The target was a transcriptional regulator from Cloacibacillus: MVYKNGFRVWDEEFERELYTSEEIQENNIQAQLMCELIRARQEKNVSQRDLKEMTGIAQSTIARIESGATVPSLTTLIKILAPLGKTLAIVPITKN

The starting binder was a 122-residue nanobody: QVQLQESGGGLVQAGGSLRLSCAVSGSSHIADIMGWYRQAPGKQREFVASIALANRTKYRDSVKGRFTISRDNAKNTVYLQMNSLKPEDTAVYYCNADFYDYNDLDRRDSYWGQGTQVTVSS

Predicted complex (target, then binder):
């Protein structure tokens, strides 16, 4: 039993058996993408409906991307981010 | 200040059903992985079910086909539907939410609820 941020955690060895490093990385990138997309949209006061009007992408598709139900293609992601003033970049992995 | 609150536990007859809920508050981020674990008296905590994004689910073999995990990210809530309950399922059930740092995937913040008792009588 390992503690982090004052709370109990379960055995890290078991978690490695449950998910591969690749699966964890994919999931983490998707989670951060969802959060950043929602934040970028809210900063500009753009609704999902507004984003549909700007991009031509179905509102249901935008909703599924933001809820984590589907992974967008690179092309779709670029189309959604452009009117929000955002782009994609490859960055180094750094630890604070 | 991330807090997890379980609900839905109780006493049920063998063969019955319960639905557990766990609401996550105090987070600005959606959890990477959410899950349910259980601990019976005198035993180590054991994995029950997990759900990642894109509806990726995993189950302990002994609960496959009987338990279903789901999540509602708009409510930041994870659920465990438990059907065909057996006395062996009696335990305190804990929900868990894991948040990973994309800069270092060996580092994660893991949060646990206080647990909810499930008792299945024969």
């Amino acid at each position: 039993m390992v503690y982090k941020n004052g709370f109990r955690v379960w055995d890290e060895e078991f978690e490695r058996e449950l998910y591969t490093s690749e699966e964890i990385q994919e999931n983490n990138i998707q989670a951060q993408l969802m959060c950043e997309l929602i934040r970028a949209r809210q900063e500009k006061n753009v609704s999902q409906r507004d984003l549909k009007e700007m991009t031509g992408i179905a509102q249901s598709t935008i909703a599924r991307i933001e809820s984590g139900a589907t992974v967008p293609s690179l092309t779709t992601l670029i189309k959604i981010l452009a009117p929000l003033g955002k782009t994609l970049a490859i960055v180094p992995i750094t630890k604070n | 200040q991330v807090q997890l609150q379980e609900s839905g536990g109780g006493l049920v007859q063998a063969g019955g059903s319960l639905r557990l809920s766990c609401a996550v508050s105090g987070s600005s981020h959606i959890a990477d992985i959410m899950g349910w674990y259980r601990q019976a008296p005198g035993k180590q905590r054991e994995f029950v079910a997990s759900i990642a994004l894109a509806n990726r689910t995993k189950y302990r073999d002994s609960v496959k086909g009987r338990f279903t995990i789901s999540r509602d990210n708009a409510k930041n809530t994870v659920y465990l539907q438990m059907n065909s309950l057996k006395p062996e399922d009696t335990a305190v059930y804990y929900c868990n939410a894991d948040f990973y740092d994309y800069n270092d995937l060996d580092r994660r913040d893991s949060y646990w609820g206080q647990g909810t008792q499930v008792t299945v009588s024969s």

Residues are numbered sequentially along each chain, not by an antibody scheme. The site was largely helical. At the start, the binder's CDR1 and CDR2 loops lay along the target from Leu18 to Cys35 and reached Ser67 and Gly68, CDR3 ran alongside, and framework aromatics covered target Trp10 and Phe14. Every structure and binding outcome here was computed, not measured.

The first variant changed the binder's Asp104 to Trp and Tyr111 to Phe, both in CDR3. Asp104 had rested against target Lys95, while Tyr111 had no lasting contact. Predicted binding strength seemed level with the starting design, which remained the current lead. The pose shifted, but neither new ring settled on the target.

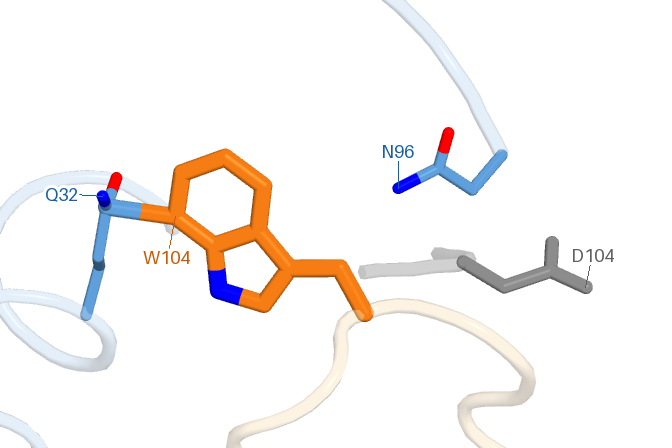
Asp104 to Trp near target Gln32 and Asn96, with the old binder laid onto the new pose; in close-ups the old side chain is gray, the new one orange and the target blue. Here and below, any dashes link polar atoms that lie close in one sampled model; the text counts only contacts that most of the models share.

In CDR2, Leu53 to Gln was paired with Lys58 to Asp. Leu53 had nestled among target Asn27, Gln30, Ala31 and Met34, and Lys58 had lain on Leu18 and Tyr19, hydrogen bonding to the Leu18 backbone. Through these substitutions, predicted affinity fell sharply. No reliable pose emerged. Either a polar group in a partly greasy niche or a shorter, oppositely charged side chain could have been responsible.

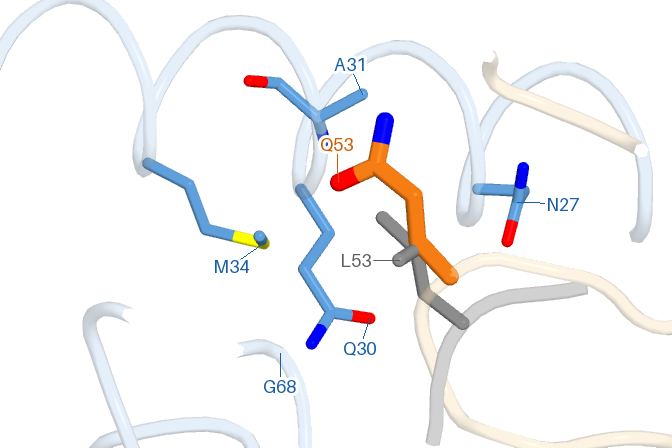
Leu53 to Gln, laid onto the earlier pose, with target Asn27, Gln30, Ala31, Met34 and Gly68.

Next came Ser50 to Gly and Ala54 to Leu, also in CDR2. Ser50 had hydrogen bonded to target Tyr19, and Ala54 had shared a backbone hydrogen bond with target Gly68. Relative to the current lead, predicted binding deteriorated. The pose was again uncertain, so loss of the serine hydroxyl was only a possible cause.

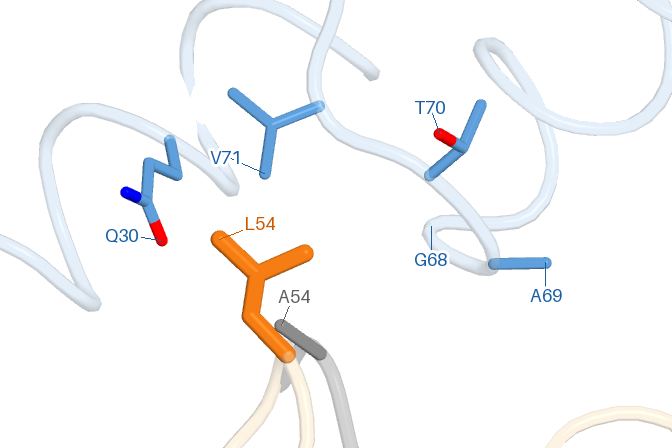
Ala54 to Leu with target Gln30 and Gly68 through Val71.

Another variant combined Ala31 to Ile in CDR1 with Ala52 to Leu in CDR2. The former had no stable contact, and the latter only grazed target Tyr19 and Asn27. Introducing the pair raised predicted affinity, and this became the current lead. The pose shifted, and Leu52 packed against target Tyr19, Glu23 and Asn27, while Ile31 found no partner. Filling the space beside Tyr19 was the likelier explanation, though neither substitution was tested alone.

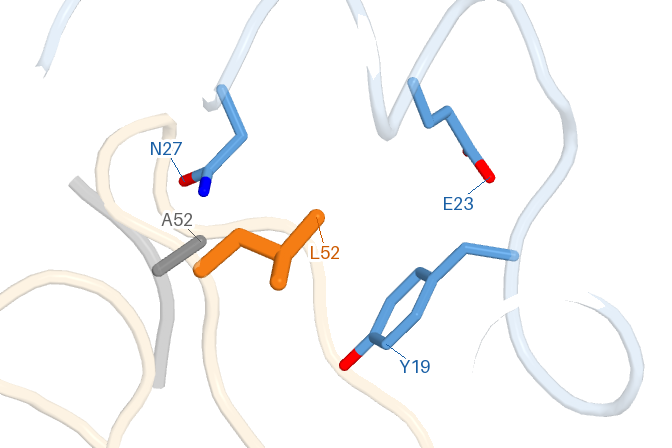
Ala52 to Leu with target Tyr19, Glu23 and Asn27.

Ile33 to Tyr replaced a CDR1 residue that now touched target Trp10 and Glu15. For this binder, the substitution was predicted to be binding-neutral and was not kept. Tyrosine retained only the Trp10 contact, and binder Arg56 gained a salt bridge to target Glu23. The larger ring apparently offered no net advantage.

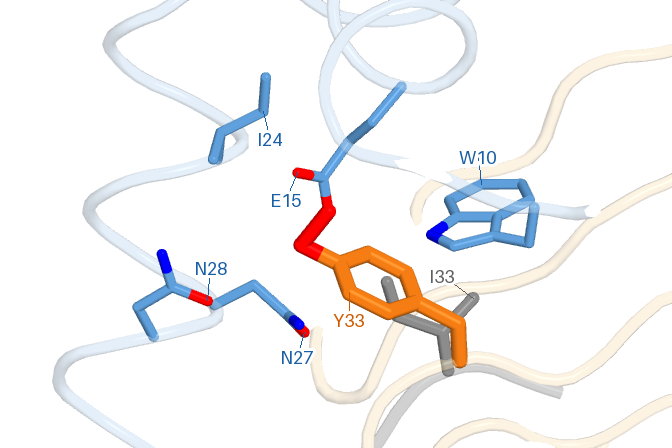
Ile33 to Tyr with target Trp10, Glu15, Ile24, Asn27 and Asn28.

Ile30 to Trp in CDR1 was tried with Leu105 to Tyr in CDR3. Ile30 had leaned on target Met34 and Cys35, and Leu105 on Cys35 and Glu36. With both in place, modelled binding weakened. Trp30 kept its partners and reached target Ile38, but Tyr105 merely brushed Gln32 and Cys35. One or both rings may have been too bulky for this helix face.

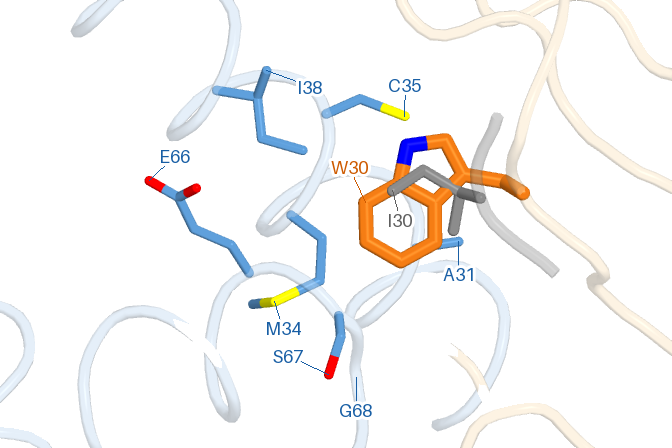
Ile30 to Trp with target Ala31, Met34, Cys35, Ile38 and Glu66 through Gly68.

Ala54 to Leu returned, this time with Tyr100 to Lys in CDR3. In the current lead, Ala54 touched target Glu26 and Tyr100 touched target Ala31. Predicted binding strength seemed higher, and both were carried forward. Leu54 spanned target Glu26 and Gln30, whereas Lys100 only skimmed Asn28. Extra packing or a positive charge near an acidic surface might have helped. Leucine's earlier appearance had involved a different partner substitution and a different pose for the parent design.

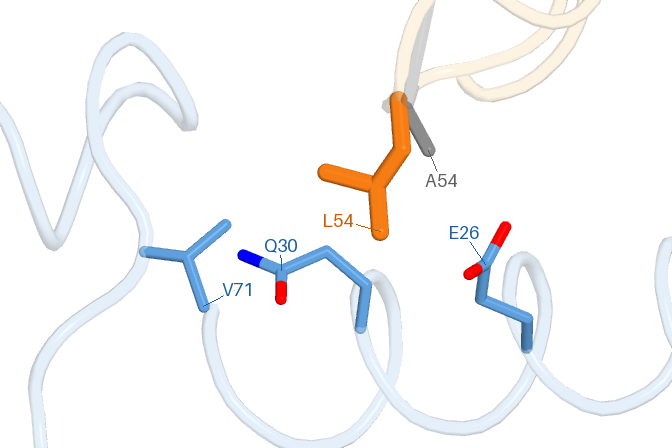
Ala54 to Leu with target Glu26, Gln30 and Val71.

Ile30 to Leu altered a side chain then lying against target Met34, Cys35 and Ile38. Predicted affinity held steady through this change, and isoleucine stayed. Leucine traded Ile38 for target Ala31, suggesting that either aliphatic shape could cover the patch.

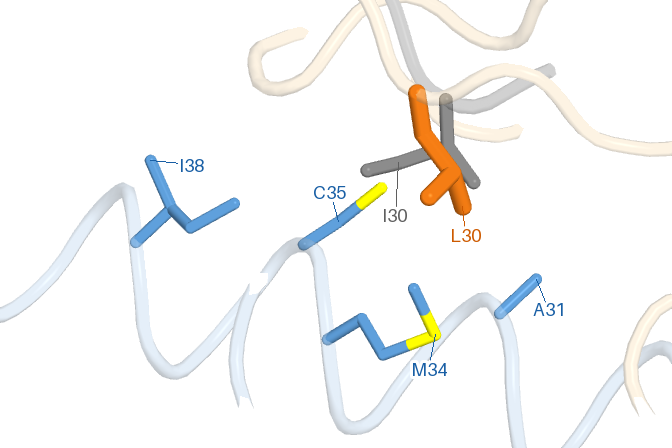
Ile30 to Leu with target Ala31, Met34, Cys35 and Ile38.

Ser50 to Leu came with Leu52 to Phe. Ser50 had touched target Trp10 and hydrogen bonded to Tyr19 through both backbone and side chain, while Leu52 sat against Tyr19 and Asn27. Against the current lead, predicted binding deteriorated greatly. Phe52 kept the same neighbours, but Leu50 held only Trp10. Lost hydrogen bonding, perhaps with crowding, was a plausible cause.

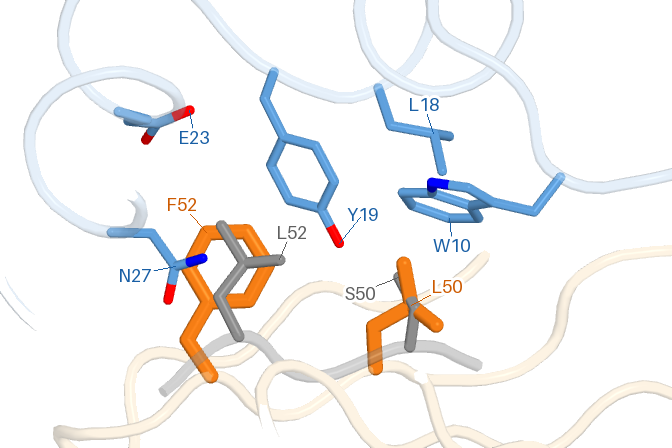
Ser50 to Leu and Leu52 to Phe with target Trp10, Leu18, Tyr19, Glu23 and Asn27.

Asp98 to Ile changed a CDR3 residue that lay against target Trp10 and, in the starting design, near Glu15. Introducing it raised predicted affinity, giving a new current lead. Ile98 still contacted Trp10, and binder Tyr102 gained contacts with target Cys35 and Gln42, including a hydrogen bond to the latter. Here the credit belonged to a single substitution. A hydrocarbon probably suited the indole ring better than a carboxylate did, and it may also have relieved repulsion from Glu15.

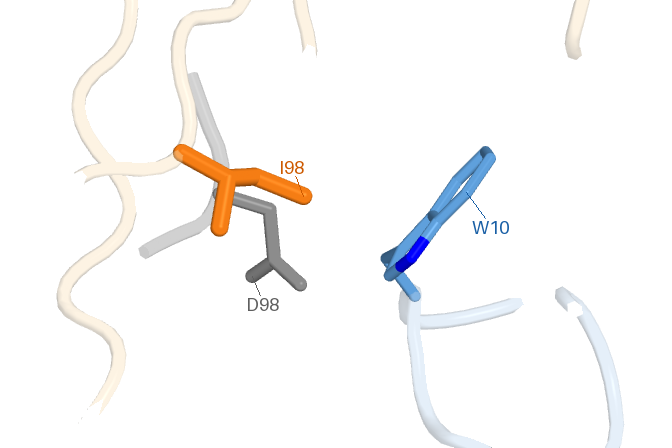
Asp98 to Ile with target Trp10.

Ser28 to Ile in CDR1 and Asp109 to Tyr in CDR3 involved positions with no persistent target contact. The pair was computed to be binding-neutral and was left behind. Neither replacement engaged the target, so the added hydrophobic surface presumably had nothing to cover.

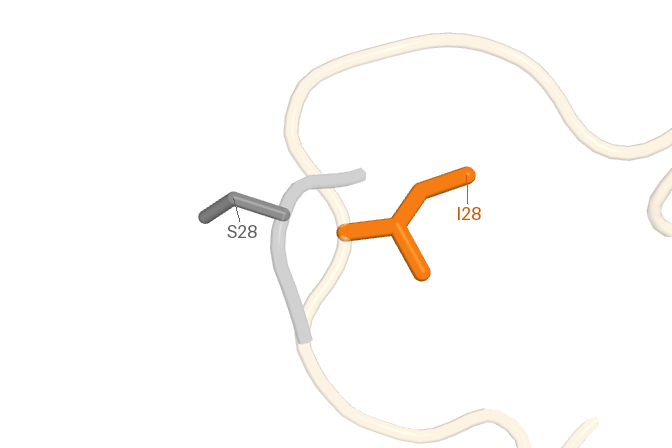
Ser28 to Ile, with no target residue close enough to draw.

Asn103 to Tyr enlarged a CDR3 residue that had just reached target Arg39. With it, modelled binding held steady, and the current lead stood. Tyr103 lay against Arg39 and hydrogen bonded to target Gln42, but binder Tyr102 lost its own bond to Gln42. Gain and loss may have cancelled.

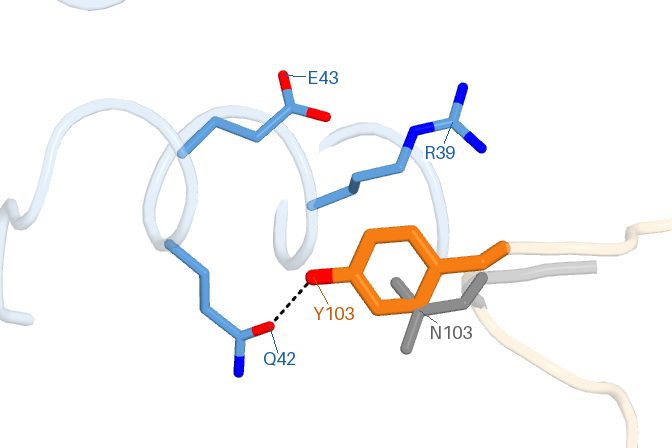
Asn103 to Tyr with target Arg39, Gln42 and Glu43.

Ser50 to Asp and Leu52 to Pro revisited the residues around target Tyr19, which also touched Trp10 and Asn27, respectively. Predicted binding strength seemed far lower than for the current lead. Asp50 kept a hydrogen bond to Tyr19 and met Leu18, but lost the backbone bond and Trp10. Pro52 no longer reached Asn27. Burying a charge or distorting the loop with proline could each have been costly.

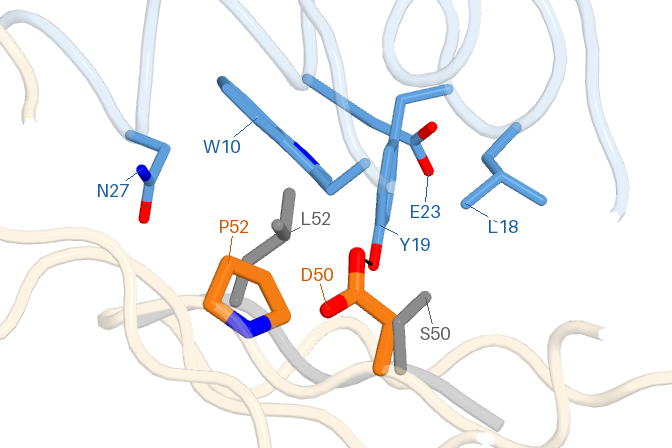
Ser50 to Asp and Leu52 to Pro with target Trp10, Leu18, Tyr19, Glu23 and Asn27.

Ile33 to Leu was combined with Arg56 to Lys in CDR2. Ile33 had touched target Trp10, and Arg56 had lain across Tyr19 and Glu23 while forming a salt bridge with Glu26. Through these substitutions, predicted affinity fell. Both replacements kept their packing, and Lys56 added a backbone hydrogen bond to Tyr19, but the salt bridge disappeared. Arginine's longer reach may have mattered.

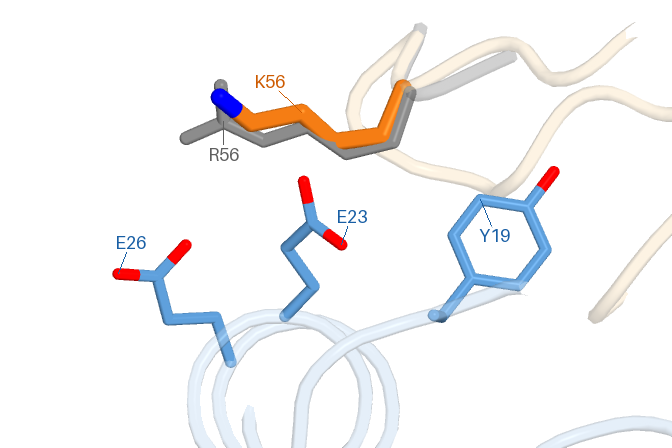
Arg56 to Lys with target Tyr19, Glu23 and Glu26.

Thr57 to Val in CDR2 accompanied Tyr102 to Met. Thr57 had grazed target Tyr19, while Tyr102 covered Cys35, Ile38 and Gln42 and hydrogen bonded to Gln42. Predicted binding persisted essentially unchanged, and neither was adopted. Val57 stayed marginal, and Met102 kept only Cys35 and Ile38, suggesting that the Gln42 bond was dispensable.

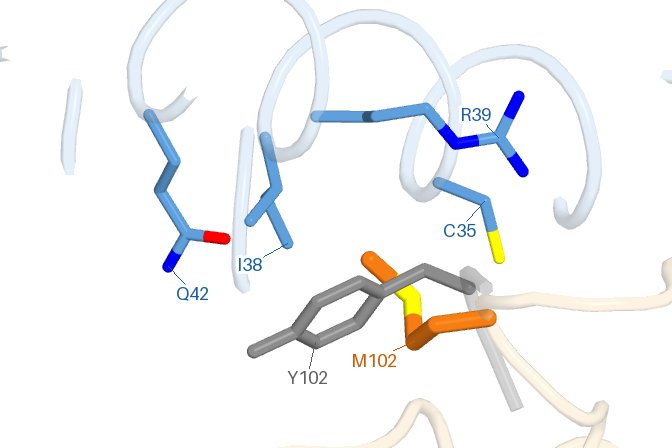
Tyr102 to Met with target Cys35, Ile38, Arg39 and Gln42.

Asp32 to Leu in CDR1 was joined by Leu53 to Asn. Both original residues had hydrogen bonded to target Asn27, and Leu53 also filled the niche by Gln30, Ala31 and Met34. Introducing them lowered predicted affinity. Leu32 packed against Asn27 and bonded to it through the backbone, while Asn53 retained only its backbone bond. The vacated niche was a likely cause, consistent with the earlier glutamine variant.

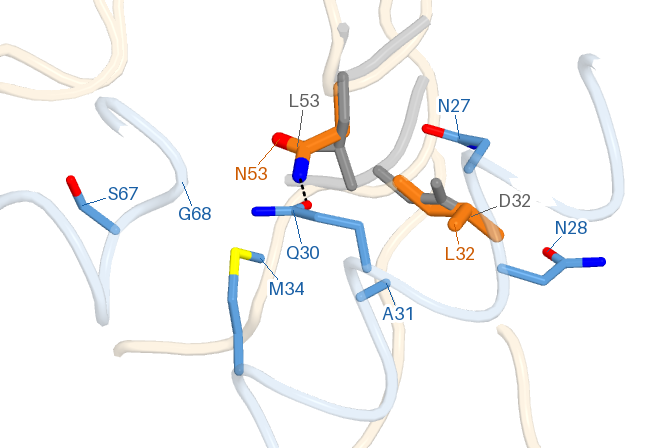
Asp32 to Leu and Leu53 to Asn with target Asn27, Asn28, Gln30, Ala31, Met34, Ser67 and Gly68.

Ile51 to Phe in CDR2 was paired with Tyr102 to Leu. Ile51 had only brushed target Tyr19, and Tyr102 spanned Cys35, Ile38 and Gln42. For this binder, the pair was predicted to hinder binding severely. Phe51 made no lasting contact. Leu102 kept Cys35 and gained a backbone hydrogen bond to target Arg39, but lost Ile38 and Gln42. Binder Ser50 also lost its Trp10 contact and backbone bond to Tyr19, so the neighbouring ring may have disturbed CDR2.

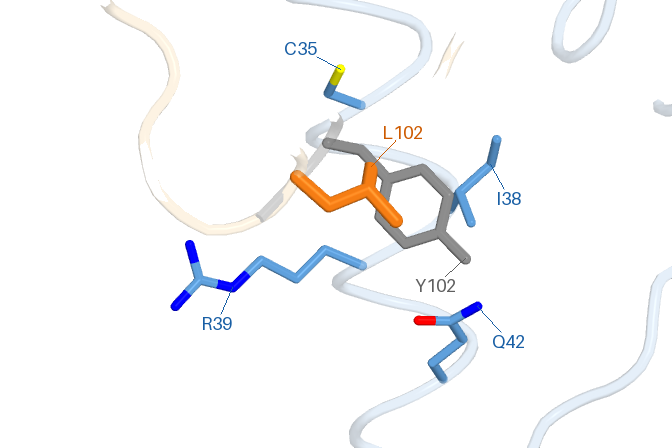
Tyr102 to Leu with target Cys35, Ile38, Arg39 and Gln42.

Ser50 to Gly was tried with Arg56 to Asn. The serine had engaged target Trp10 and Tyr19, and the arginine Tyr19, Glu23 and Glu26. With these substitutions, modelled binding weakened greatly. Gly50 kept only its backbone bond to Tyr19. Asn56 packed against and hydrogen bonded to Tyr19 and Glu23, which apparently could not make up for the missing hydroxyl and salt bridge.

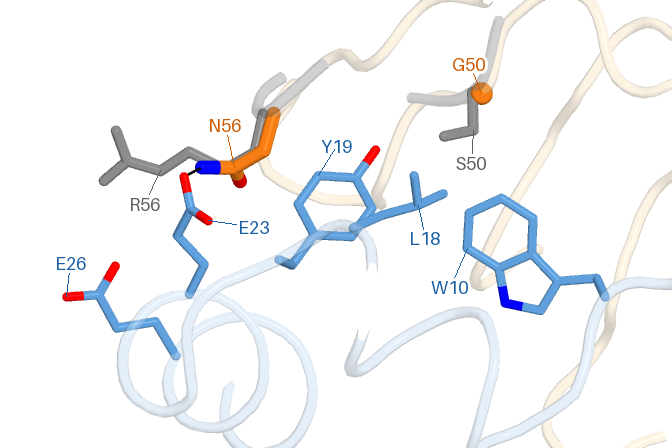
Ser50 to Gly and Arg56 to Asn with target Trp10, Leu18, Tyr19, Glu23 and Glu26.

The best design overall carried Ala31 to Ile, Ala52 to Leu, Ala54 to Leu, Asp98 to Ile and Tyr100 to Lys. It was predicted to bind far better than the start, with a confidently modelled interface: QVQLQESGGGLVQAGGSLRLSCAVSGSSHIIDIMGWYRQAPGKQREFVASILLLNRTKYRDSVKGRFTISRDNAKNTVYLQMNSLKPEDTAVYYCNAIFKDYNDLDRRDSYWGQGTQVTVSS

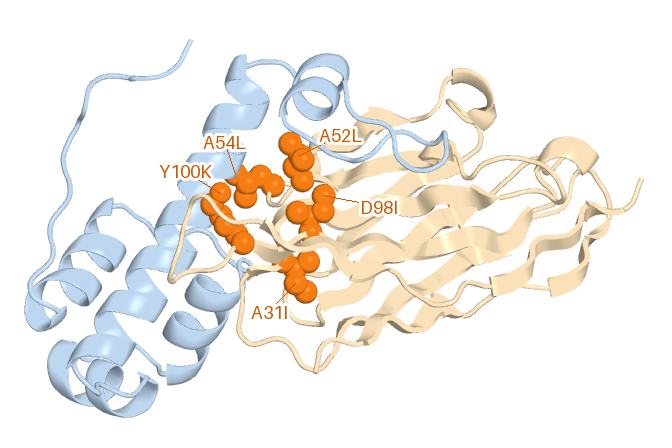
The whole final complex, with the target pale blue, the binder pale orange and side chains that differ from the start as orange spheres.

For this target, the predictions favored a closely fitted CDR2. That meant Ser50 hydrogen bonding to target Tyr19, leucines at binder positions 52 to 54 along the helix from Glu23 to Met34, Arg56 reaching target Glu26, and Lys58 over target Leu18 and Tyr19. Most of this evidence came from paired substitutions, so individual roles remained inferences. The clearest single preference was for isoleucine over aspartate at binder position 98, against target Trp10. Around target Met34, Cys35 and Ile38, the models accepted Ile or Leu at binder position 30 and Tyr or Met at 102.

The predictions disfavored variants that replaced Ser50 or Arg56, put a polar amide at binder position 53, placed Phe at 51 or 52, or combined large rings at 30 and 105. Hydrophobic side chains at positions that never engaged the target brought no evident gain in predicted binding.